# Fitting a minibinder to a Strongyloides Nudix protein

The starting design was a 68-residue minibinder that laid two helices against a helical face of its target, a Nudix hydrolase domain-containing protein from Strongyloides. A loop then led into a short strand, which paired with a strand of the target. All structures were modelled, and every verdict on binding is a prediction rather than a measurement.

Target sequence: TIPPHQPTNNSERMRDKYGYRLRAAGIVTLPTNNPANPNILLVSSIKNPSNFVLPGGGIEKEEDAKEAALREVKEEAGVICEILWSIGEFKDDVKLQRTFLYMLKPIKILEEWDDRCRGRTRSWIPLNEALDKIKPRQRIMIKAYIDHVMHSPSK

Starting binder: MALRRMTEAEAERLIRVLRRWLRLRDRDASEEELEEALREIDRVLDAFVPPGDSGYTWVTPPSAARRR

Folding the sequences together gives this model.
């Protein structure tokens, strides 16, 4: 038999109708003594461990973007969170990816988590250092976080 | 494109402009002062994240983002 619907190596990834892989990521902060400079949660890249990235990954079948953000942050960084709000959506037309970014509230920080066993580290990095140390293509996501905080009414 | 590092002075300036904005907001400064402070923050950020330079298109800009 020669079925035209053979699964590809990407068959389990959620994609939109234009072929973009759907991803979700999270911004998690902890306060510091300087309210202008909170700590931001970053994780090491498994492929390039000297690189820091926001925790995030592909949206799976039967989950939405918010659920994926919470799951990925727990799996990659060992932090259980709640959704605060959407920061925005980012489209990469070269890699054909769409990333939904959320502001998350940390509820519990685990000492053992899935990706720790794979060598992924987590780091709480001050905002001004995070902008420098994050993978350059993700700097726009840190900028979006700052813009969101600064344009949001406090009251 | 090669990774551009922030200088220590640039990192310190970012914190100064963010702290200034927070102080202005906390004292209920005029909208003119707040807008000027926001523009300065944008100028500092655009030095590291130039518009259109990241490879990403920002579909939902922060000024349109909803709080939840």

Each trial altered the current lead, meaning the best binder so far.

## The helical face and the loops

Trial 1 changed leucine 18 to serine and phenylalanine 48 to tyrosine. The leucine had rested against target Met150, while the phenylalanine grazed target Leu131 and Arg139. The pair was predicted to be strongly deleterious, and no reliable binding pose emerged. Adding hydroxyl groups beside hydrophobic target residues may have been costly, though neither substitution was tested alone.

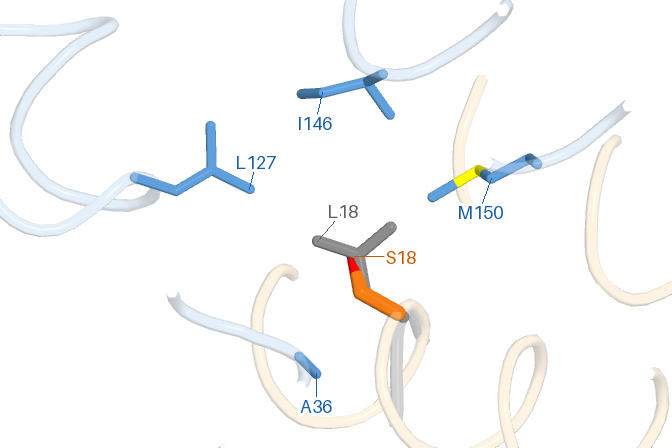
Leucine 18 (gray) to serine (orange), with target Ala36, Leu127, Ile146 and Met150 in blue. Only one of the repeated predictions is pictured each time, with dashes for its possible hydrogen bonds; only those that persist from model to model count as bonds in the text.

Trial 2 changed tyrosine 56 to isoleucine, removing a loop ring that touched target Phe90, Lys91, Asp92, Arg137, Ile140 and Met141. The substitution was predicted to be neutral and was not kept. Isoleucine still reached Phe90, Asp92 and Arg137, suggesting that a smaller hydrophobic side chain covered enough of this patch.

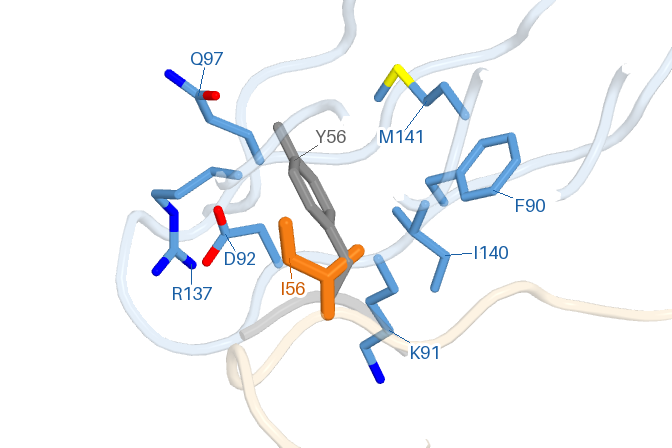
Tyrosine 56 to isoleucine, with target residues including Phe90, Asp92 and Arg137.

Trial 3 combined arginine 5 to methionine with arginine 66 to lysine. Arg5, in the binder's opening loop, had formed a salt bridge with target Asp132, and Arg66, in its third helix, had skimmed target Trp85, Ser86 and His148. The variant greatly underperformed in silico. It could not be placed reliably, so no contacts were available to explain the drop.

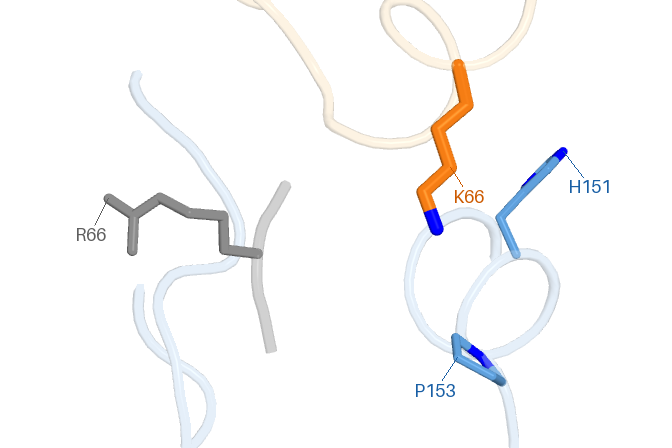
Arginine 66 to lysine, overlaid on the earlier pose, with target His151 and Pro153.

Trial 4 changed the salt-bridging arginine 5 to glutamine, along with leucine 22 to phenylalanine where the first helix met target Pro35 and Ala36. The predicted effect was neutral, and the current lead stayed. Glutamine only brushed target Asp132 and Arg139, while phenylalanine kept leucine's partners and added target Met150. Either the salt bridge was dispensable or the larger ring may have offset its loss.

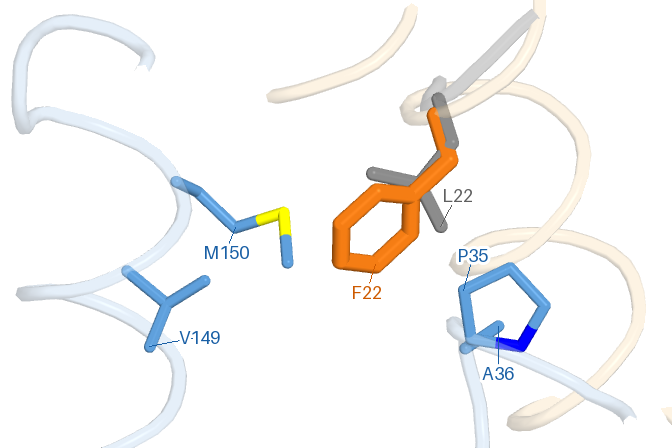
Leucine 22 to phenylalanine, with target Pro35, Ala36, Val149 and Met150.

## The paired strand and the Asn128 patch

Trial 5 changed valine 59 to leucine in the binder's strand, where valine touched target Glu89 and Lys91 and shared a backbone hydrogen bond with Glu89. It performed about as well as the current lead in silico and was set aside. Leucine preserved those contacts, probably because strand pairing relies on backbone atoms common to both residues.

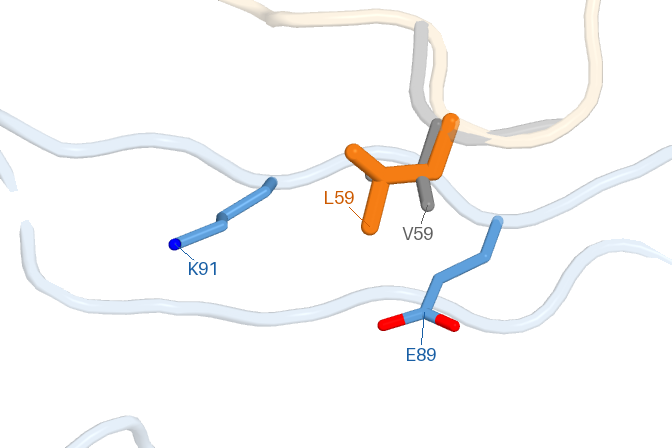
Valine 59 to leucine, with target Glu89 and Lys91.

Trial 6 changed alanine 11 to serine in the first helix. Alanine had sat against target Asn128 and hydrogen-bonded to it through the backbone. This variant outperformed the current lead in silico and replaced it. Serine also hydrogen-bonded to Asn128, and its small hydroxyl plausibly suited that polar amide better than a methyl group did.

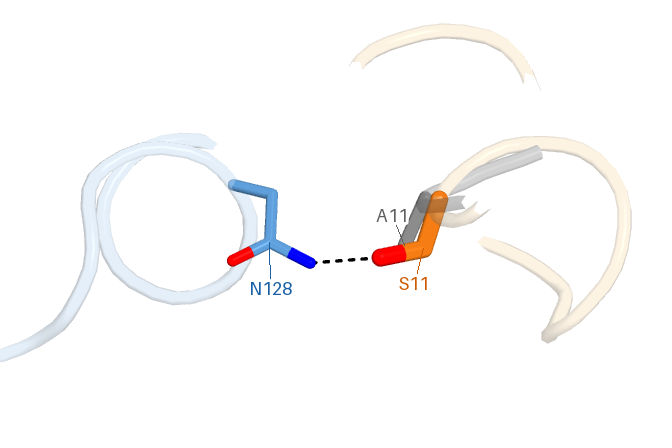
Alanine 11 to serine, with target Asn128.

Trial 7 paired arginine 5 to tyrosine with arginine 66 to phenylalanine. In the current lead, the former made a salt bridge with target Asp132 and the latter touched target His148. Together they were predicted to be highly deleterious. Tyrosine lay against Asp132 without pairing charges, phenylalanine found no lasting partner, and binder Val49 lost its backbone hydrogen bond to target Lys143. Any of these losses could have contributed.

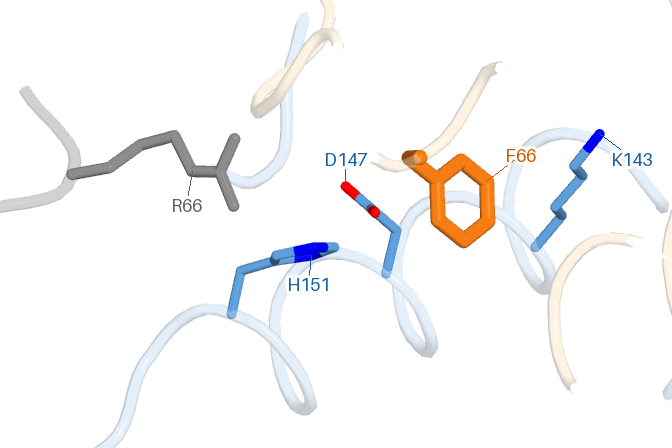
Arginine 66 to phenylalanine, with the old binder overlaid on the new pose beside target Lys143, Asp147 and His151.

Trial 8 changed isoleucine 15 to methionine and arginine 68 to aspartate. The first-helix isoleucine had contacted target Asn37 and Asn128, while the terminal arginine grazed target Trp85 and Pro153. The combination was predicted to be neutral, and neither substitution was retained. Methionine reached both asparagines and aspartate made no persistent contact, so the exchange apparently disturbed little that mattered.

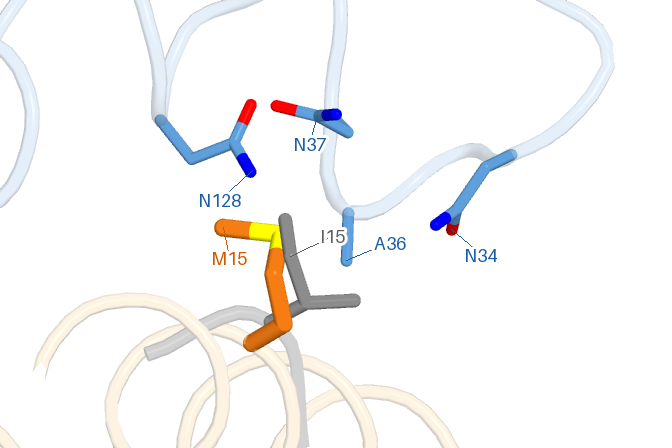
Isoleucine 15 to methionine, with target Asn34, Ala36, Asn37 and Asn128.

Trial 9 changed leucine 14 to valine, at another first-helix position touching target Asn128. It underperformed in silico. Valine met target Leu131 instead, and contacts elsewhere slipped, including that of binder Phe48 with target Asp132. Valine's shorter reach and lower preference for helices could both have played a part.

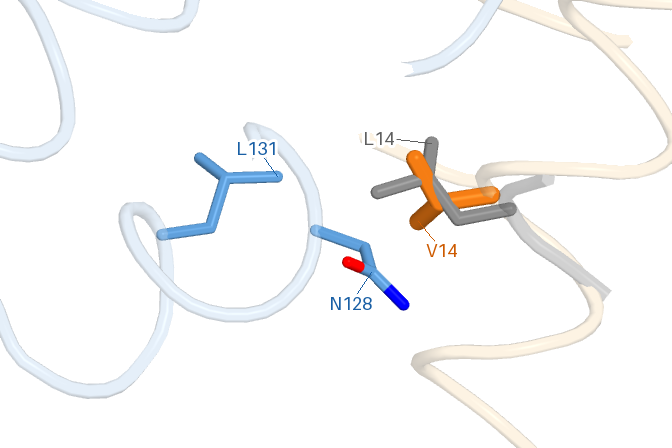
Leucine 14 to valine, with target Asn128 and Leu131.

## The second helix and the aromatic contacts

Trial 10 changed aspartate 46 to tryptophan, where the second helix formed a salt bridge with target Lys143. The prediction was strongly deleterious. Tryptophan leaned on the lysine, while binder Phe48 lost touch with target Leu131 and Asp132. A bulky, uncharged ring was probably a poor replacement for a complementary charge.

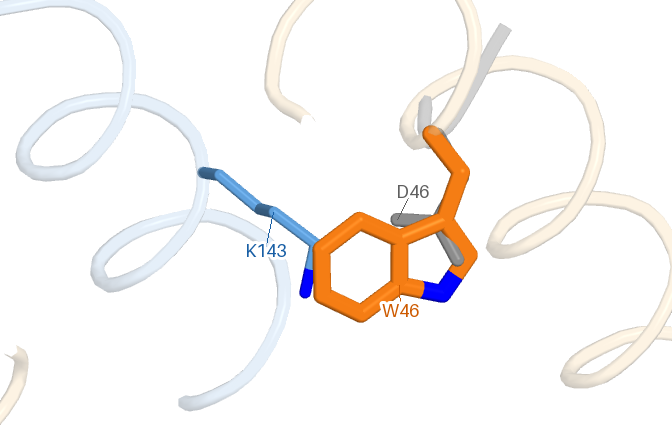
Aspartate 46 to tryptophan, with target Lys143.

Trial 11 changed arginine 4 to tyrosine and phenylalanine 48 to glutamate. The arginine had made a backbone hydrogen bond to target Arg139, and the ring had nestled against target Leu131, Asp132 and Arg139. The variant underperformed by a wide margin in silico and yielded no dependable pose. Placing an acid near Leu131 and the negative Asp132 was a plausible cause, but the tyrosine could not be ruled out.

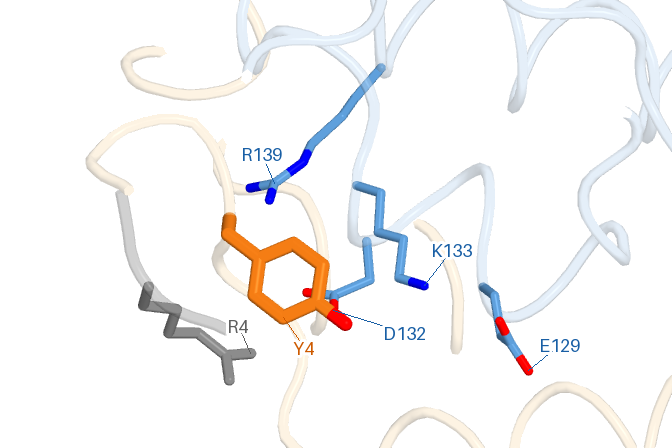
Arginine 4 to tyrosine, overlaid on the earlier pose, with target Glu129, Asp132, Lys133 and Arg139.

Trial 12 changed tryptophan 21 to phenylalanine in the first helix and tryptophan 58 to tyrosine in the strand. The former had covered target Val149 and Met150, the latter target Phe90, Ala144 and Asp147. The pair was predicted to be beneficial, and both joined Ser11 in the current lead.

Binder Phe21 stayed on Met150. Binder Tyr58 kept Phe90 and Ala144, reached target Gly88 and hydrogen-bonded to the backbone of target Ile87. That bond may have helped, as may a new contact between binder Leu22 and target Met150, but the credit could not be divided.

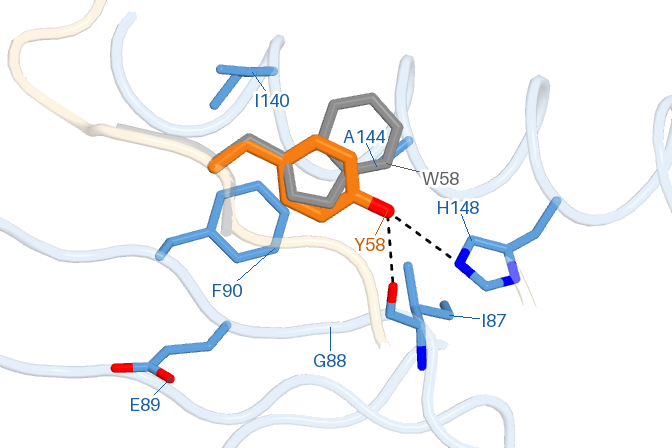
Tryptophan 58 to tyrosine, with target residues including Ile87, Gly88, Phe90 and Ala144.

Trial 13 combined glutamate 8 to arginine with leucine 38 to phenylalanine. The first-helix glutamate had no regular target partner, whereas the second-helix leucine touched target Met150 and His151. The predicted effect was severely deleterious. Arginine stayed unengaged, and phenylalanine added target Asp147 to leucine's contacts. Binder Tyr56 gained hydrogen bonds, but binder Val49 lost its bond to target Lys143, suggesting an unfavorable shift in how the binder sat.

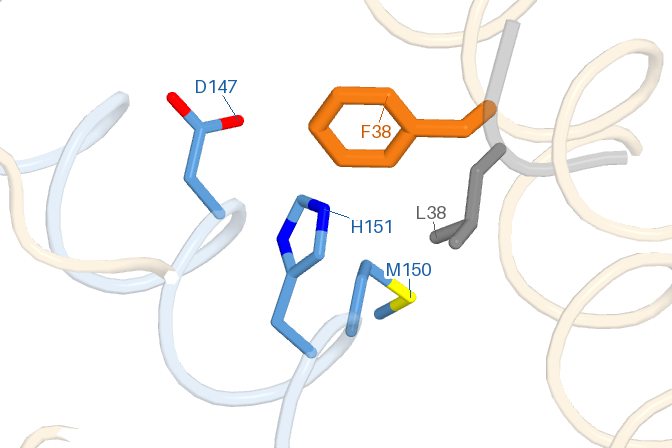
Leucine 38 to phenylalanine, with target Asp147, Met150 and His151.

## The loops beside Lys143 and Arg139

Trial 14 changed proline 51 to leucine in the loop after the second helix, where proline only skimmed target Lys143. It heavily underperformed in silico. Leucine made no lasting contact, and Lys143 lost both its salt bridge with binder Asp46 and its hydrogen bond with binder Val49. Proline's rigidity had probably held those neighbors in position.

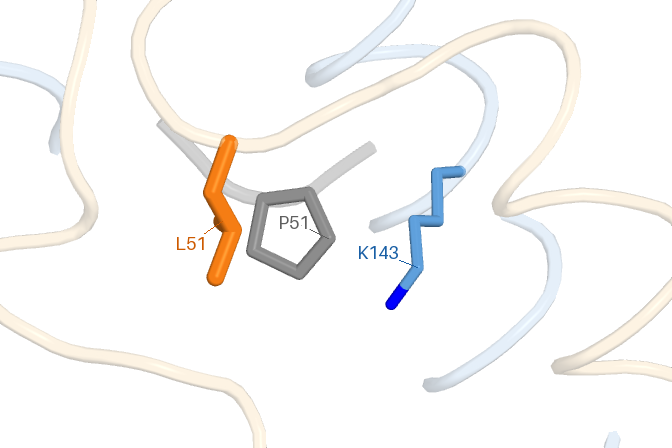
Proline 51 to leucine, with target Lys143.

Trial 15 changed valine 49 to isoleucine in the same loop. Besides its backbone bond to target Lys143, valine had fitted against that residue and target Arg139 and Ile140. The substitution was predicted to be deleterious. Isoleucine touched target Leu131 and Arg139 but gave up Ile140 and Lys143, as though the extra carbon did not fit the original site.

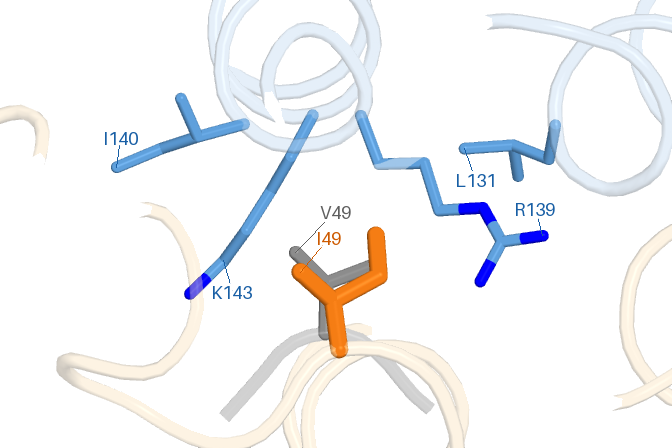
Valine 49 to isoleucine, with target Leu131, Arg139, Ile140 and Lys143.

Trial 16 changed leucine 3 to isoleucine and proline 62 to valine. The opening-loop leucine had rested on target Pro136, and the third-helix proline had no stable target contact. The variant outperformed the current lead in silico, so both substitutions were carried forward. Isoleucine still met Pro136 and valine remained unengaged, leaving the gain unexplained locally. A new hydrogen bond from binder Arg5 to the backbone of target Asp132 may have contributed.

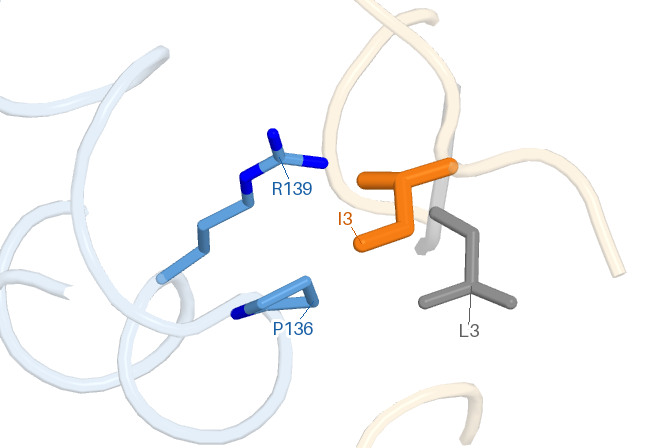
Leucine 3 to isoleucine, with target Pro136 and Arg139.

Trial 17 changed arginine 4 to lysine and glutamate 8 to arginine. Only the former position had engaged the target, through its backbone bond to Arg139. The pair underperformed in silico. That bond survived and the new arginine found no steady partner, but binder Arg5 lost its hydrogen bond to target Asp132, and binder Asp46 its salt bridge to target Lys143. The effect appeared indirect and could not be assigned to either substitution.

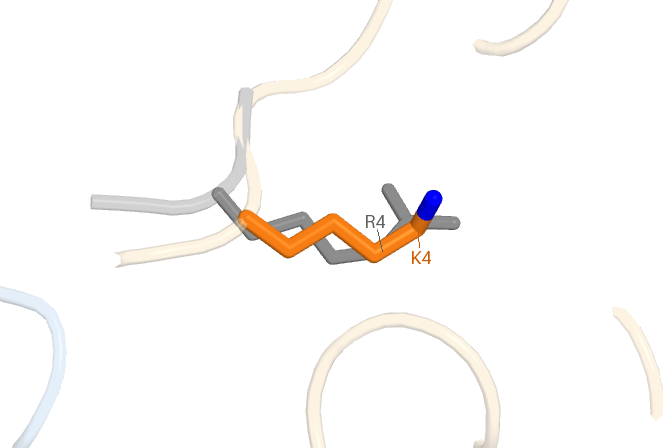
Arginine 4 to lysine, with no target residue near enough to be drawn.

## The interface as a whole

The best design came from trial 16 and far outperformed the start in silico. It carried Ile3, Ser11, Phe21, Tyr58 and Val62.

Final binder: MAIRRMTEAESERLIRVLRRFLRLRDRDASEEELEEALREIDRVLDAFVPPGDSGYTYVTPVSAARRR

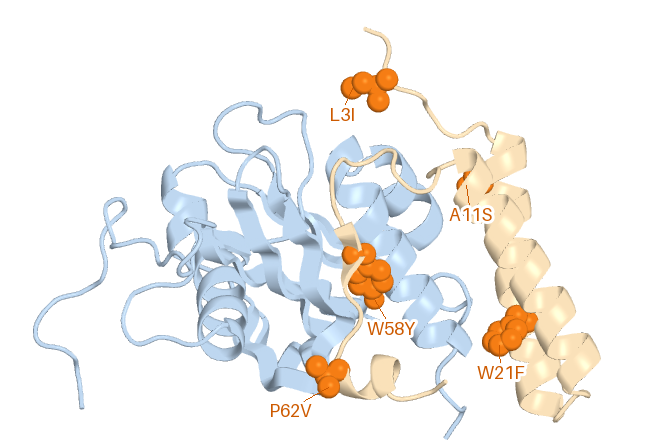
The final complex, with the target pale blue, the binder pale orange and the altered side chains as orange spheres.

The predictions favor a binder that surrounds target Met150 with hydrophobic side chains, here Leu18, Phe21, Leu22, Leu38 and Ile41, and sets Phe48 against target Leu131. Target Asn128 appears to prefer a small hydrogen-bonding partner at binder position 11, where serine gave the only gain traced to a single substitution. The binder's strand pairs with target Glu89 and Lys91 through its backbone, with Tyr58 supplying both a ring and a hydrogen bond. Binder positions 56 and 59 tolerated other hydrophobic residues.

Around target Lys143, the predictions favor an acid at binder position 46, a compact valine at 49 and a proline at 51. They argue against replacing these or shortening binder Leu14. Less certainly, because the substitutions came in pairs, they also disfavor more polar residues at 18 and 48, arginine at 8 and a ring at 38. Above all, they favor preserving the salt bridge and backbone hydrogen bond to target Lys143, since every variant that lost either one underperformed in silico.